# Building a Nanobody Interface on an Hpt Domain

## The starting design

The target is an Hpt domain-containing protein from *Pseudaminobacter arsenicus*, possibly one domain of a longer chain. Hpt domains relay phosphoryl groups in bacterial signalling through a histidine.

Target sequence: MAASWQHDRKFKISSDPFSPLRLRFLTRCRDHLATLKAVKHSGGALAATDDALVRTVHSLSGAGGTFGFHELSERAYRLETLLLAETKADPVELGAALDALIQQIEIVLE

The binder is a nanobody, a single antibody domain that reaches its target mainly through three loops, CDR1 to CDR3.

Starting binder sequence: QVQLVETGGGLVQPGGSLRLSCTASGFTRGILMATWYRQAPGKQRELVAVIDGYDDSTNYTDSVRGRFTISRDNTKNMVYLQMNSLKPEDTAVYYCNVGGARSWGQGTQVTVSS

Predicted starting complex, target first:
Amino acid sequence: MAASWQHDRKFKISSDPFSPLRLRFLTRCRDHLATLKAVKHSGGALAATDDALVRTVHSLSGAGGTFGFHELSERAYRLETLLLAETKADPVELGAALDALIQQIEIVLE
Amino acid sequence: QVQLVETGGGLVQPGGSLRLSCTASGFTRGILMATWYRQAPGKQRELVAVIDGYDDSTNYTDSVRGRFTISRDNTKNMVYLQMNSLKPEDTAVYYCNVGGARSWGQGTQVTVSS
Repeated sequence: MAASWQHDRKFKISSDPFSPLRLRFLTRCRDHLATLKAVKHSGGALAATDDALVRTVHSLSGAGGTFGFHELSERAYRLETLLLAETKADPVELGAALDALIQQIEIVLE
Repeated sequence: QVQLVETGGGLVQPGGSLRLSCTASGFTRGILMATWYRQAPGKQRELVAVIDGYDDSTNYTDSVRGRFTISRDNTKNMVYLQMNSLKPEDTAVYYCNVGGARSWGQGTQVTVSS
């Protein structure tokens, strides 16, 4: 009786299309974290022209929101905005935004 | 400010095909994450397809898997949804979203009816 009910519910639950991509995203976040920490060690200002950095941050902003990591998405969006601004961002502000994103990725990965 | 415009909808018979396009204007970077959603009358907006441009991985809701294909063209800031073997239950307004967009477009109506 109980096993039959759980079997039916597991079949319906397995149809969630986000679950596999969310897991891949979380696995990828470990690589993103390492990349962002390397940027932090190299002084941040050089990274403002790095297409790979901007692509990483852009992906975190979109994927974070898509998978329900709203604070992660907001911090990624903030850093992306600073990197894409026509006026060169204040290095202190850029560094603070990078730190905030790193901190949030660490929280998501706990 | 990123603006989204969906096109390509229309009236089609069951079994037919349509190709939806999504143009992201005001966007200066490539599209790295894109989704298609749909909303049928009286229902909540639901996810249809997602592509992660980081590694081009995709997924779909079960009701469209094998029939719909999401793709993107970063050189044109375009996202596509190829819809084959359309069914009446696919009738909805279809919306795209891309990373960085903070609002929805107007959507494009897809109607599958005999």

Residues are numbered sequentially along each chain, not by an antibody scheme. Nobody measured binding here: every structure and every outcome below was computed by a structure prediction model.

In the starting model, the nanobody lay against a mostly helical surface. From CDR1, Leu32 packed on the target's Arg55, His58 and Ser59, Met33 reached Gly62, Ala63 and Phe67, and Arg29 paired with Asp51. From CDR2, Asp52 and Asp55 formed salt bridges with the target's arginines, Arg28 for the first and Arg24 and Arg28 for the second. Tyr54 lay over Arg28 and His32, while Val50 touched Leu21. In CDR3, Arg102 paired with Glu74. The interface thus combined a greasy centre with charged pairs.

Each trial changed the working design, meaning the best version so far.

## Trial 1: Asp52→Arg

The edit replaced Asp52 in CDR2, whose acidic side chain formed a salt bridge with the target's Arg28. The reading of Asp52→Arg: probably a loss in affinity. The working design stayed as it was. The model gave no dependable placement for the variant, so no new contacts can be described. The likely reason is charge: an arginine facing Arg28 would replace attraction with repulsion.

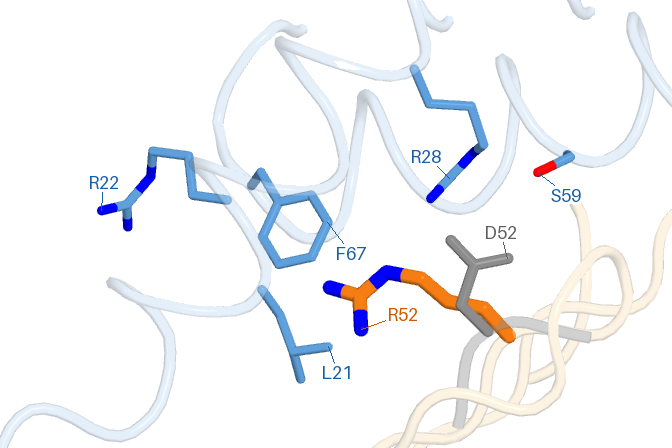
Asp52→Arg in orange over the old side chain in gray, set onto the earlier design's pose, with target residues including Leu21, Arg28 and Phe67 in blue. These views use one predicted model apiece and draw its polar contacts as dashes; the discussion ignores those that don't recur across predictions.

## Trial 2: Leu32→Ala

Leu32, in CDR1, packed on the target's Arg55, His58 and Ser59. The edit cut it back to a single methyl group. Checked in silico, Leu32→Ala looked like a wash, and it was not carried forward. The pose shifted: Ala32 kept His58, adding a backbone hydrogen bond to it, while Arg29 gained Glu80 and Phe27 lost His58. Perhaps these exchanges offset the lost leucine surface.

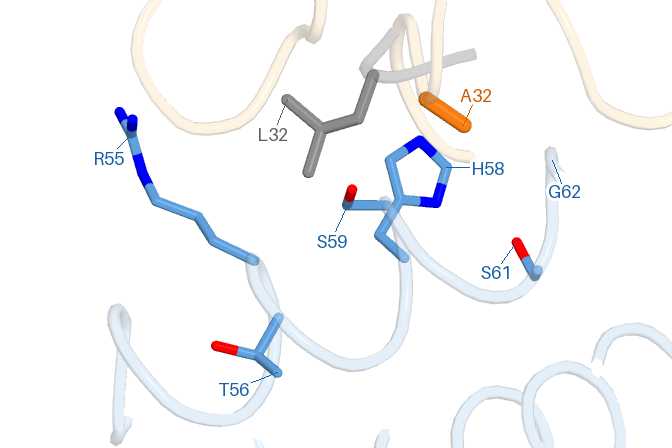
Leu32→Ala, with target residues including Arg55, His58, Ser59 and Gly62.

## Trial 3: Gly30→Thr

Gly30, also in CDR1, held the target's His58 through a backbone hydrogen bond. The edit added a side chain where there had been none. Predicted engagement of the target by the Gly30→Thr variant persisted essentially unchanged, and the working design was kept. Thr30 made the same backbone bond, while nearby Arg29 moved its packing from Val54 to His58. Since the backbone made the contact, the new side chain probably mattered little.

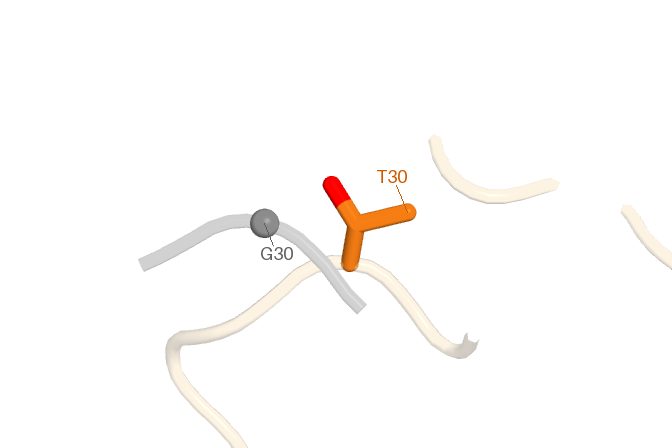
Gly30→Thr, with no target residue close enough to be drawn.

## Trial 4: Leu32→Thr

Position 32 was edited again, this time to threonine, which is smaller than leucine and carries a hydroxyl. The leucine still packed on Arg55, His58 and Ser59. The reading of Leu32→Thr: probably no real difference. The edit was set aside. The pose shifted and Thr32 kept only His58. As with alanine, losing leucine's bulk seemed affordable here.

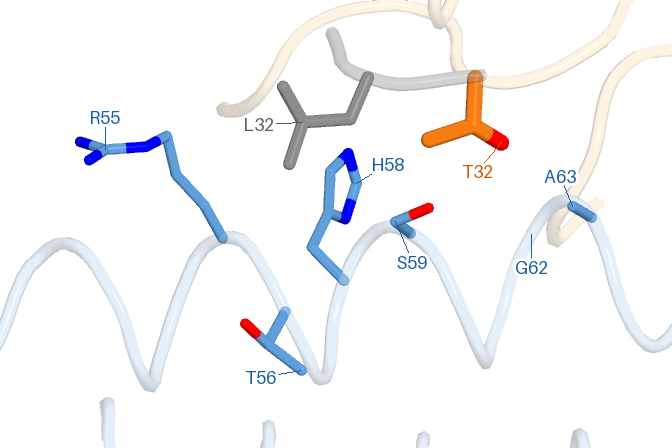
Leu32→Thr, with target residues including Arg55, His58, Ser59 and Ala63.

## Trial 5: Thr58→Ile

Thr58 sits near the end of CDR2, where it only grazed the target's Leu21. The edit exchanged its hydroxyl for a larger, fully greasy side chain. Checked in silico, Thr58→Ile looked like a binder upgrade, and it became part of the working design. Ile58 itself settled on no lasting target contact. Its neighbours changed instead: Asn59 and Thr61 packed on Phe18, Thr35 packed on Thr66, and Arg29 let go of Leu84. The benefit may be indirect, but the contacts do not establish how.

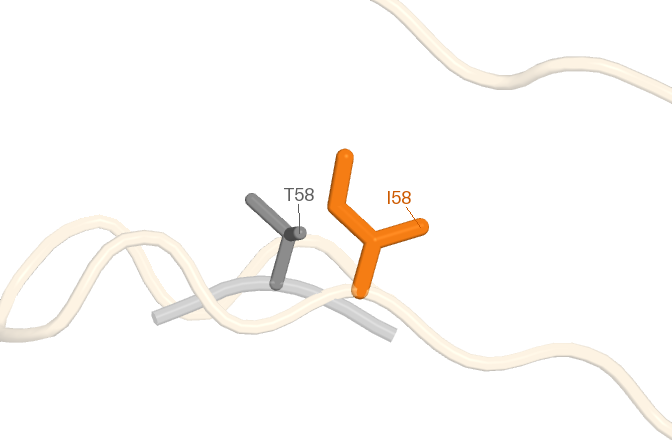
Thr58→Ile, with no target residue close enough to be drawn.

## Trial 6: Leu32→Ala, with Ile58 in place

The alanine edit was repeated in the new background. Leu32 again packed on Arg55, His58 and Ser59. This time, predicted engagement of the target by the Leu32→Ala variant intensified, and the edit was carried forward. Ala32 kept His58 as the pose shifted. Arg29 gained Tyr77, Glu80 and a hydrogen bond to Thr81, whereas Phe27 lost His58 and Val50 lost Phe18. A smaller residue 32 may have let the loop settle differently, though similar exchanges brought no gain in the earlier background.

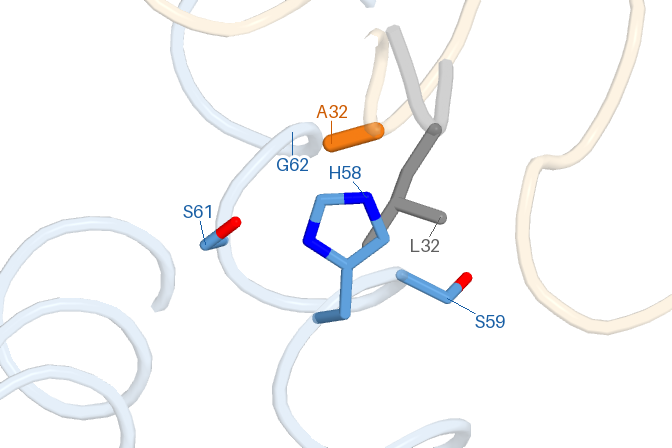
Leu32→Ala beside Ile58, with the old binder set onto the new pose and target residues His58, Ser59, Ser61 and Gly62.

## Trial 7: Asp55→Leu

Asp55, in CDR2, formed a salt bridge with the target's Arg28. The edit replaced its charge with a greasy side chain. The reading of Asp55→Leu: probably a large loss in affinity. The working design did not change. No trustworthy placement emerged for the variant. Leucine cannot pair with an arginine, which probably accounts for much of the damage.

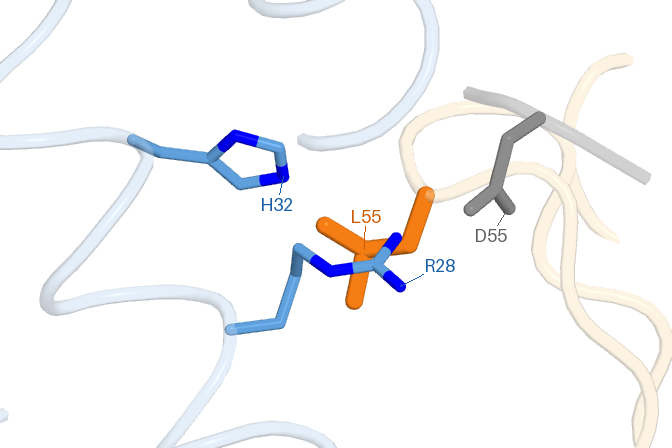
Asp55→Leu set onto the earlier design's pose, with target residues Arg28 and His32.

## Trial 8: Arg29→Val

Arg29, in CDR1, now packed on the target's Tyr77, Glu80 and Thr81, with a salt bridge to Glu80 and a hydrogen bond to Thr81. The edit substituted a short, uncharged side chain. Checked in silico, Arg29→Val looked like a binder downgrade, and it was rejected. In a shifted pose, Val29 packed only on His58. Asp55 gained a salt bridge with Arg24, but this apparently did not make up for the lost reach and charge of arginine.

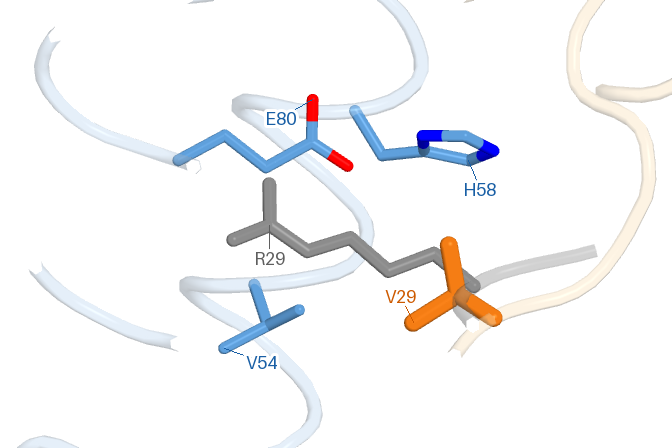
Arg29→Val, with the old binder set onto the new pose and target residues Val54, His58 and Glu80.

## Trial 9: Tyr54→Asn

Tyr54, in CDR2, packed on the target's His32, Arg55 and Thr56 and made a backbone hydrogen bond to Arg55. The edit removed its aromatic ring. Predicted engagement of the target by the Tyr54→Asn variant waned sharply, so the tyrosine stayed. The model could not place the variant reliably. Asparagine is polar but small, and probably cannot cover the surface that the ring had covered.

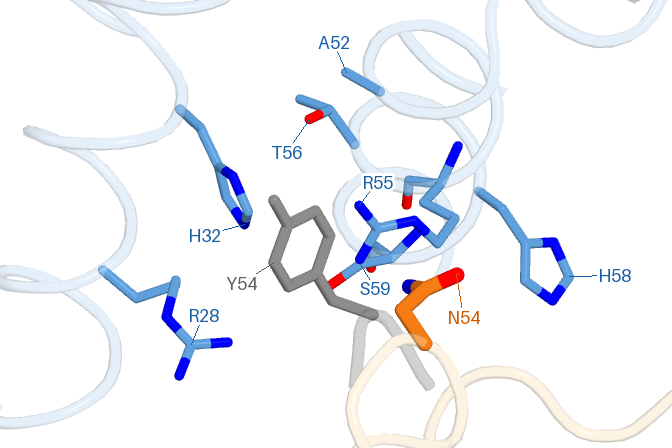
Tyr54→Asn set onto the earlier design's pose, with target residues including Arg28, His32, Arg55 and His58.

## Trial 10: Met33→Pro

Met33, in CDR1, packed on the target's Phe25, Gly62, Thr66 and Phe67. The edit put a compact, rigid residue in place of a long, flexible one. The reading of Met33→Pro: probably a loss in affinity. The methionine was retained. Pro33 still packed on Gly62, Ala63 and Thr66, but both phenylalanines were gone from its contacts, and Arg29 lost Tyr77, Glu80 and Thr81. Proline's shorter reach and its constraint on the loop are likely causes.

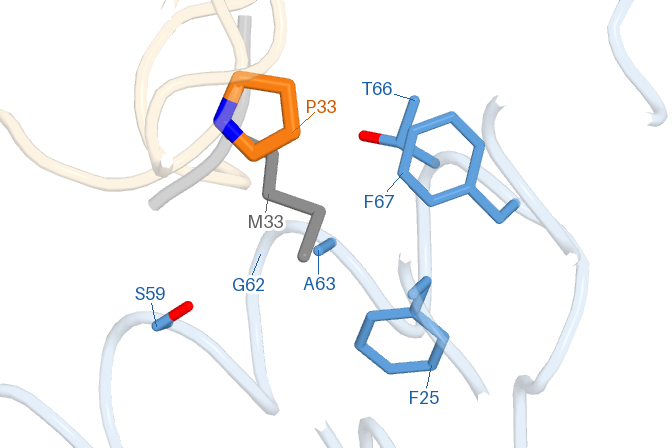
Met33→Pro, with target residues including Phe25, Gly62, Thr66 and Phe67.

## Trial 11: Asp52→Ser

Asp52 came up again, now with a hydrogen bond to the target's Ser59 as well as its salt bridge with Arg28. The edit kept a small polar group but removed the charge. Checked in silico, Asp52→Ser looked like a severe binder downgrade, and it was not adopted. Once more the model offered no dependable placement. Polarity alone was probably no substitute for a negative charge beside Arg28.

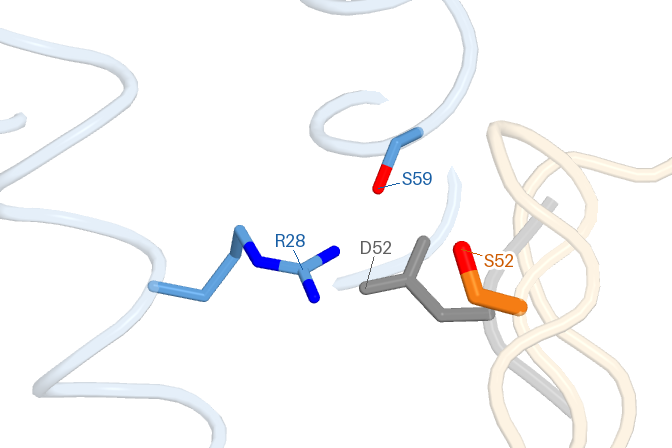
Asp52→Ser set onto the earlier design's pose, with target residues Arg28 and Ser59.

## Trial 12: Tyr54→Phe

This edit at position 54 kept the ring and removed only the hydroxyl. Tyr54 still packed on His32, Arg55 and Thr56, with its backbone bonded to Arg55. Predicted engagement of the target by the Tyr54→Phe variant waned, and the tyrosine was kept. Phe54 packed on His32, Arg55 and Ser59, but the backbone bond was absent, the pose had shifted, and Ile31 had lost its own backbone bond to His58. An aromatic ring alone was evidently not enough, though the contacts do not single out a cause.

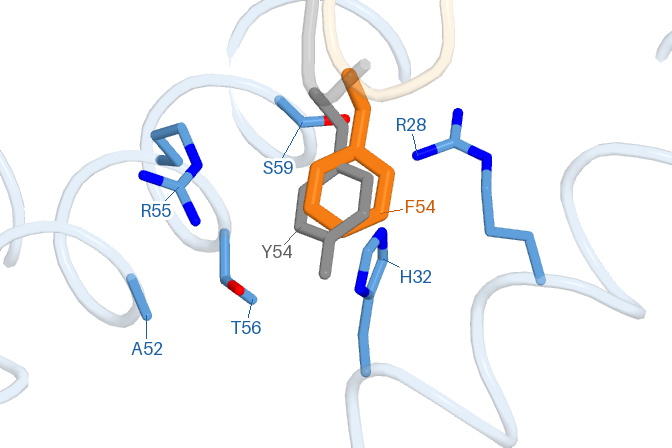
Tyr54→Phe, with target residues including His32, Arg55, Thr56 and Ser59.

## Trial 13: Asn59→Gly

Asn59, at the end of CDR2, packed on the target's Arg24 and hydrogen-bonded to it. The edit removed the whole side chain. The reading of Asn59→Gly: probably a gain in affinity. Gly59 joined the working design. It merely brushed Phe18 and Leu21. Elsewhere, Arg29 gained His58 but lost Tyr77 and Thr81, while Met33 gained Ala63 and Val50 gained Phe18. Glycine's small size may have allowed the closer central packing, but the contacts do not fully explain the gain.

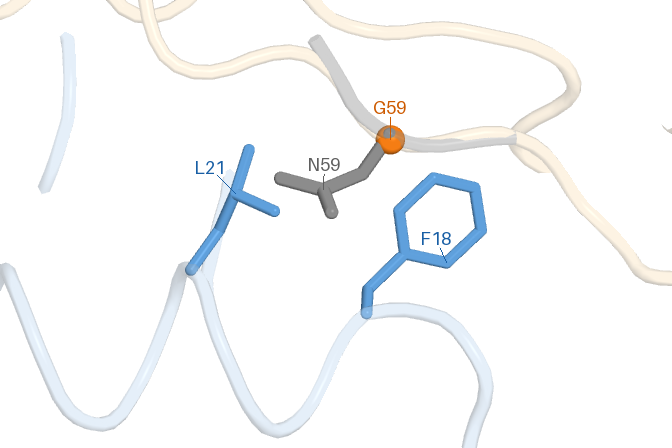
Asn59→Gly, with the old binder set onto the new pose and target residues Phe18 and Leu21.

## Trial 14: Tyr54→Trp

In the shifted pose, Tyr54 packed on the target's Arg28 and His32. The edit brought in a larger aromatic side chain. Checked in silico, Tyr54→Trp looked like a binder upgrade, and it was carried forward. Trp54 kept Arg28 and His32 and added Arg55 and Ser59. The broader ring system probably covered more of this surface, which asparagine could not do.

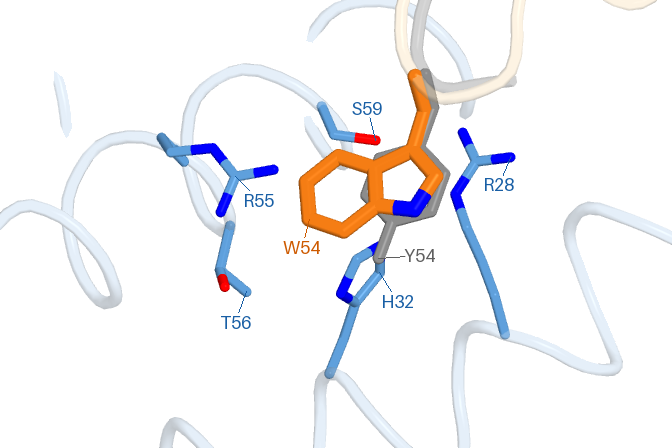
Tyr54→Trp, with target residues including Arg28, His32, Arg55 and Ser59.

## Trial 15: Arg29→Leu

Arg29 now packed on the target's Val54, His58 and Leu84. The edit kept some length and greasiness but dropped the charge. Predicted engagement of the target by the Arg29→Leu variant waned, and the arginine remained. Leu29 found no lasting contact, and neighbouring Gly30 lost its backbone bond to His58, though Ile31 gained Arg55. As with valine, a shorter, uncharged side chain seemed a poor replacement.

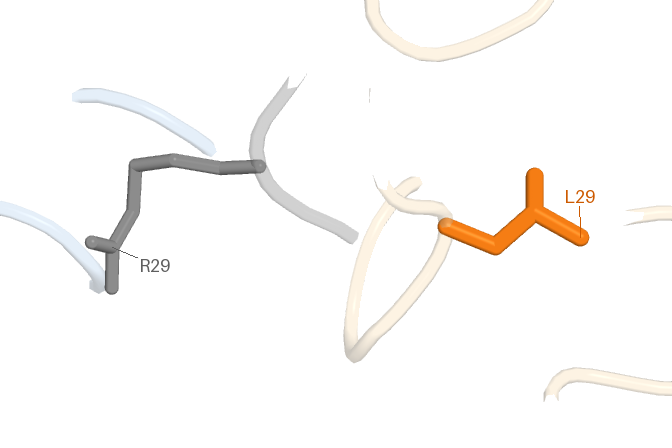
Arg29→Leu, with the old binder set onto the new pose and no target residue close enough to be drawn.

## Trial 16: Val50→Gln

Val50, at the start of CDR2, packed on the target's Phe18 and Leu21. The edit introduced a longer, polar side chain. The reading of Val50→Gln: probably a loss in affinity. The valine was kept. Gln50 touched Leu21 and Phe67 but lost Phe18, while Met33 lost Gly62 and Arg102 lost Tyr77. New hydrogen bonds from Trp54 and Ser57 did not rescue the prediction. A polar amide probably suits this greasy patch poorly.

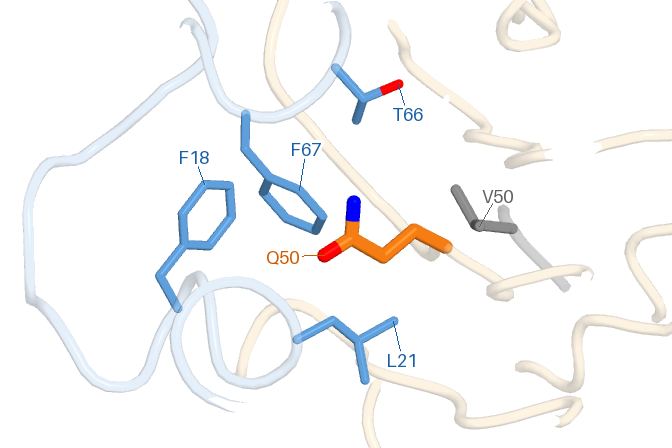
Val50→Gln, with target residues Phe18, Leu21, Thr66 and Phe67.

## Trial 17: Asp52→Ala

Asp52 still held the target's Arg28 through a salt bridge. The edit left only a methyl group. Checked in silico, Asp52→Ala looked like a severe binder downgrade, and the aspartate stayed. Ala52 just grazed Leu21. Arg29 picked up a salt bridge with the target's Asp51, but Trp54 lost His32 and Met33 lost Gly62. The missing negative charge is again the likeliest reason.

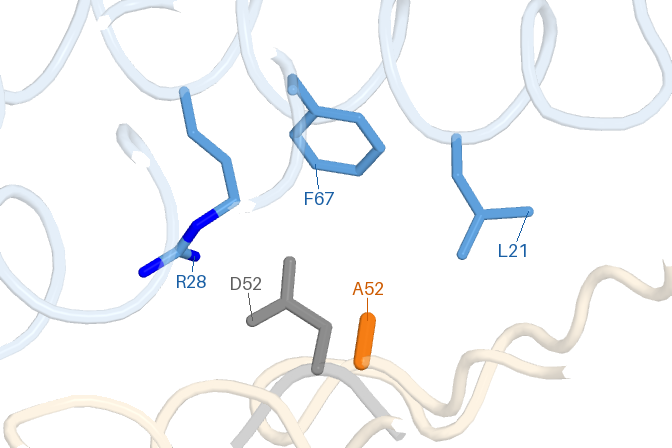
Asp52→Ala, with target residues Leu21, Arg28 and Phe67.

## Trial 18: Val50→Leu

The edit at position 50 this time kept the side chain greasy and made it slightly larger. Val50 packed on Phe18 and Leu21. Predicted engagement of the target by the Val50→Leu variant persisted essentially unchanged, so the working design was not replaced. Leu50 kept both contacts and added Phe67. That extra contact brought no evident benefit, perhaps because valine already filled the patch adequately.

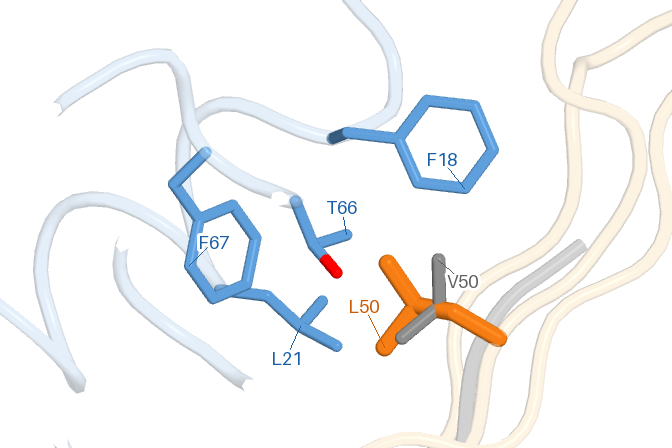
Val50→Leu, with target residues Phe18, Leu21, Thr66 and Phe67.

## The final design

The best design overall was the one formed at Trial 14. It carried Thr58→Ile, Leu32→Ala, Asn59→Gly and Tyr54→Trp, and was predicted to bind far better than the start.

Final binder sequence: QVQLVETGGGLVQPGGSLRLSCTASGFTRGIAMATWYRQAPGKQRELVAVIDGWDDSIGYTDSVRGRFTISRDNTKNMVYLQMNSLKPEDTAVYYCNVGGARSWGQGTQVTVSS

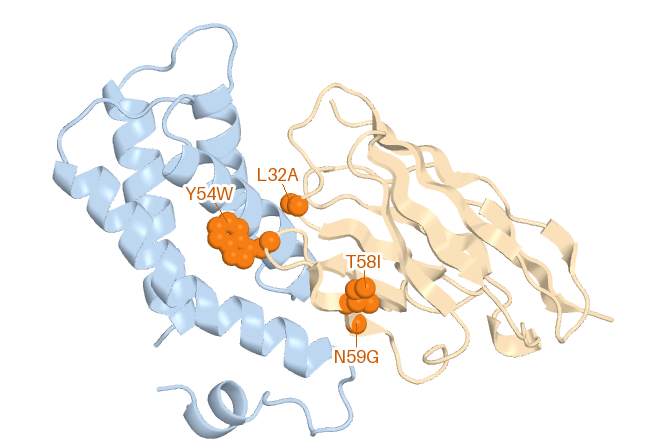
The whole final complex, target in pale blue and binder in pale orange, with the side chains that differ from the start as orange spheres.

## What this target wants from a binder

The predictions favor negative charge in CDR2, facing the target's Arg24 and Arg28. At position 52, arginine, serine and alanine all did worse than aspartate. Position 55 also appears to need its acid, though only leucine was tried there.

Position 54 favors a large aromatic residue over Arg28, His32, Arg55 and Ser59. Tryptophan did best, phenylalanine fell short of tyrosine, and asparagine fared very badly. Position 50 favors a compact greasy side chain against Phe18 and Leu21: valine and leucine were about equal, and glutamine was worse.

In CDR1, position 29 favors arginine over valine or leucine, even though its partners moved between poses. Position 33 favors flexible methionine over proline beside Gly62, Ala63, Thr66 and Phe67. Position 32 tolerates small residues next to His58, but alanine helped only once Ile58 was present. Position 30 accepts threonine, presumably because its backbone makes the bond to His58.

Ile58 and Gly59 were each favored in the background where they were tried, yet neither makes a strong contact of its own, so those lessons are less certain. In CDR3, Arg102 pairs with Glu74 and bonds to Ser61 and Ser73 in the final model. That makes it worth keeping, although it was never tested.

The predictions advise against removing the acids that face the arginines, shrinking the aromatic at 54, or placing a polar side chain on the greasy patch at 50.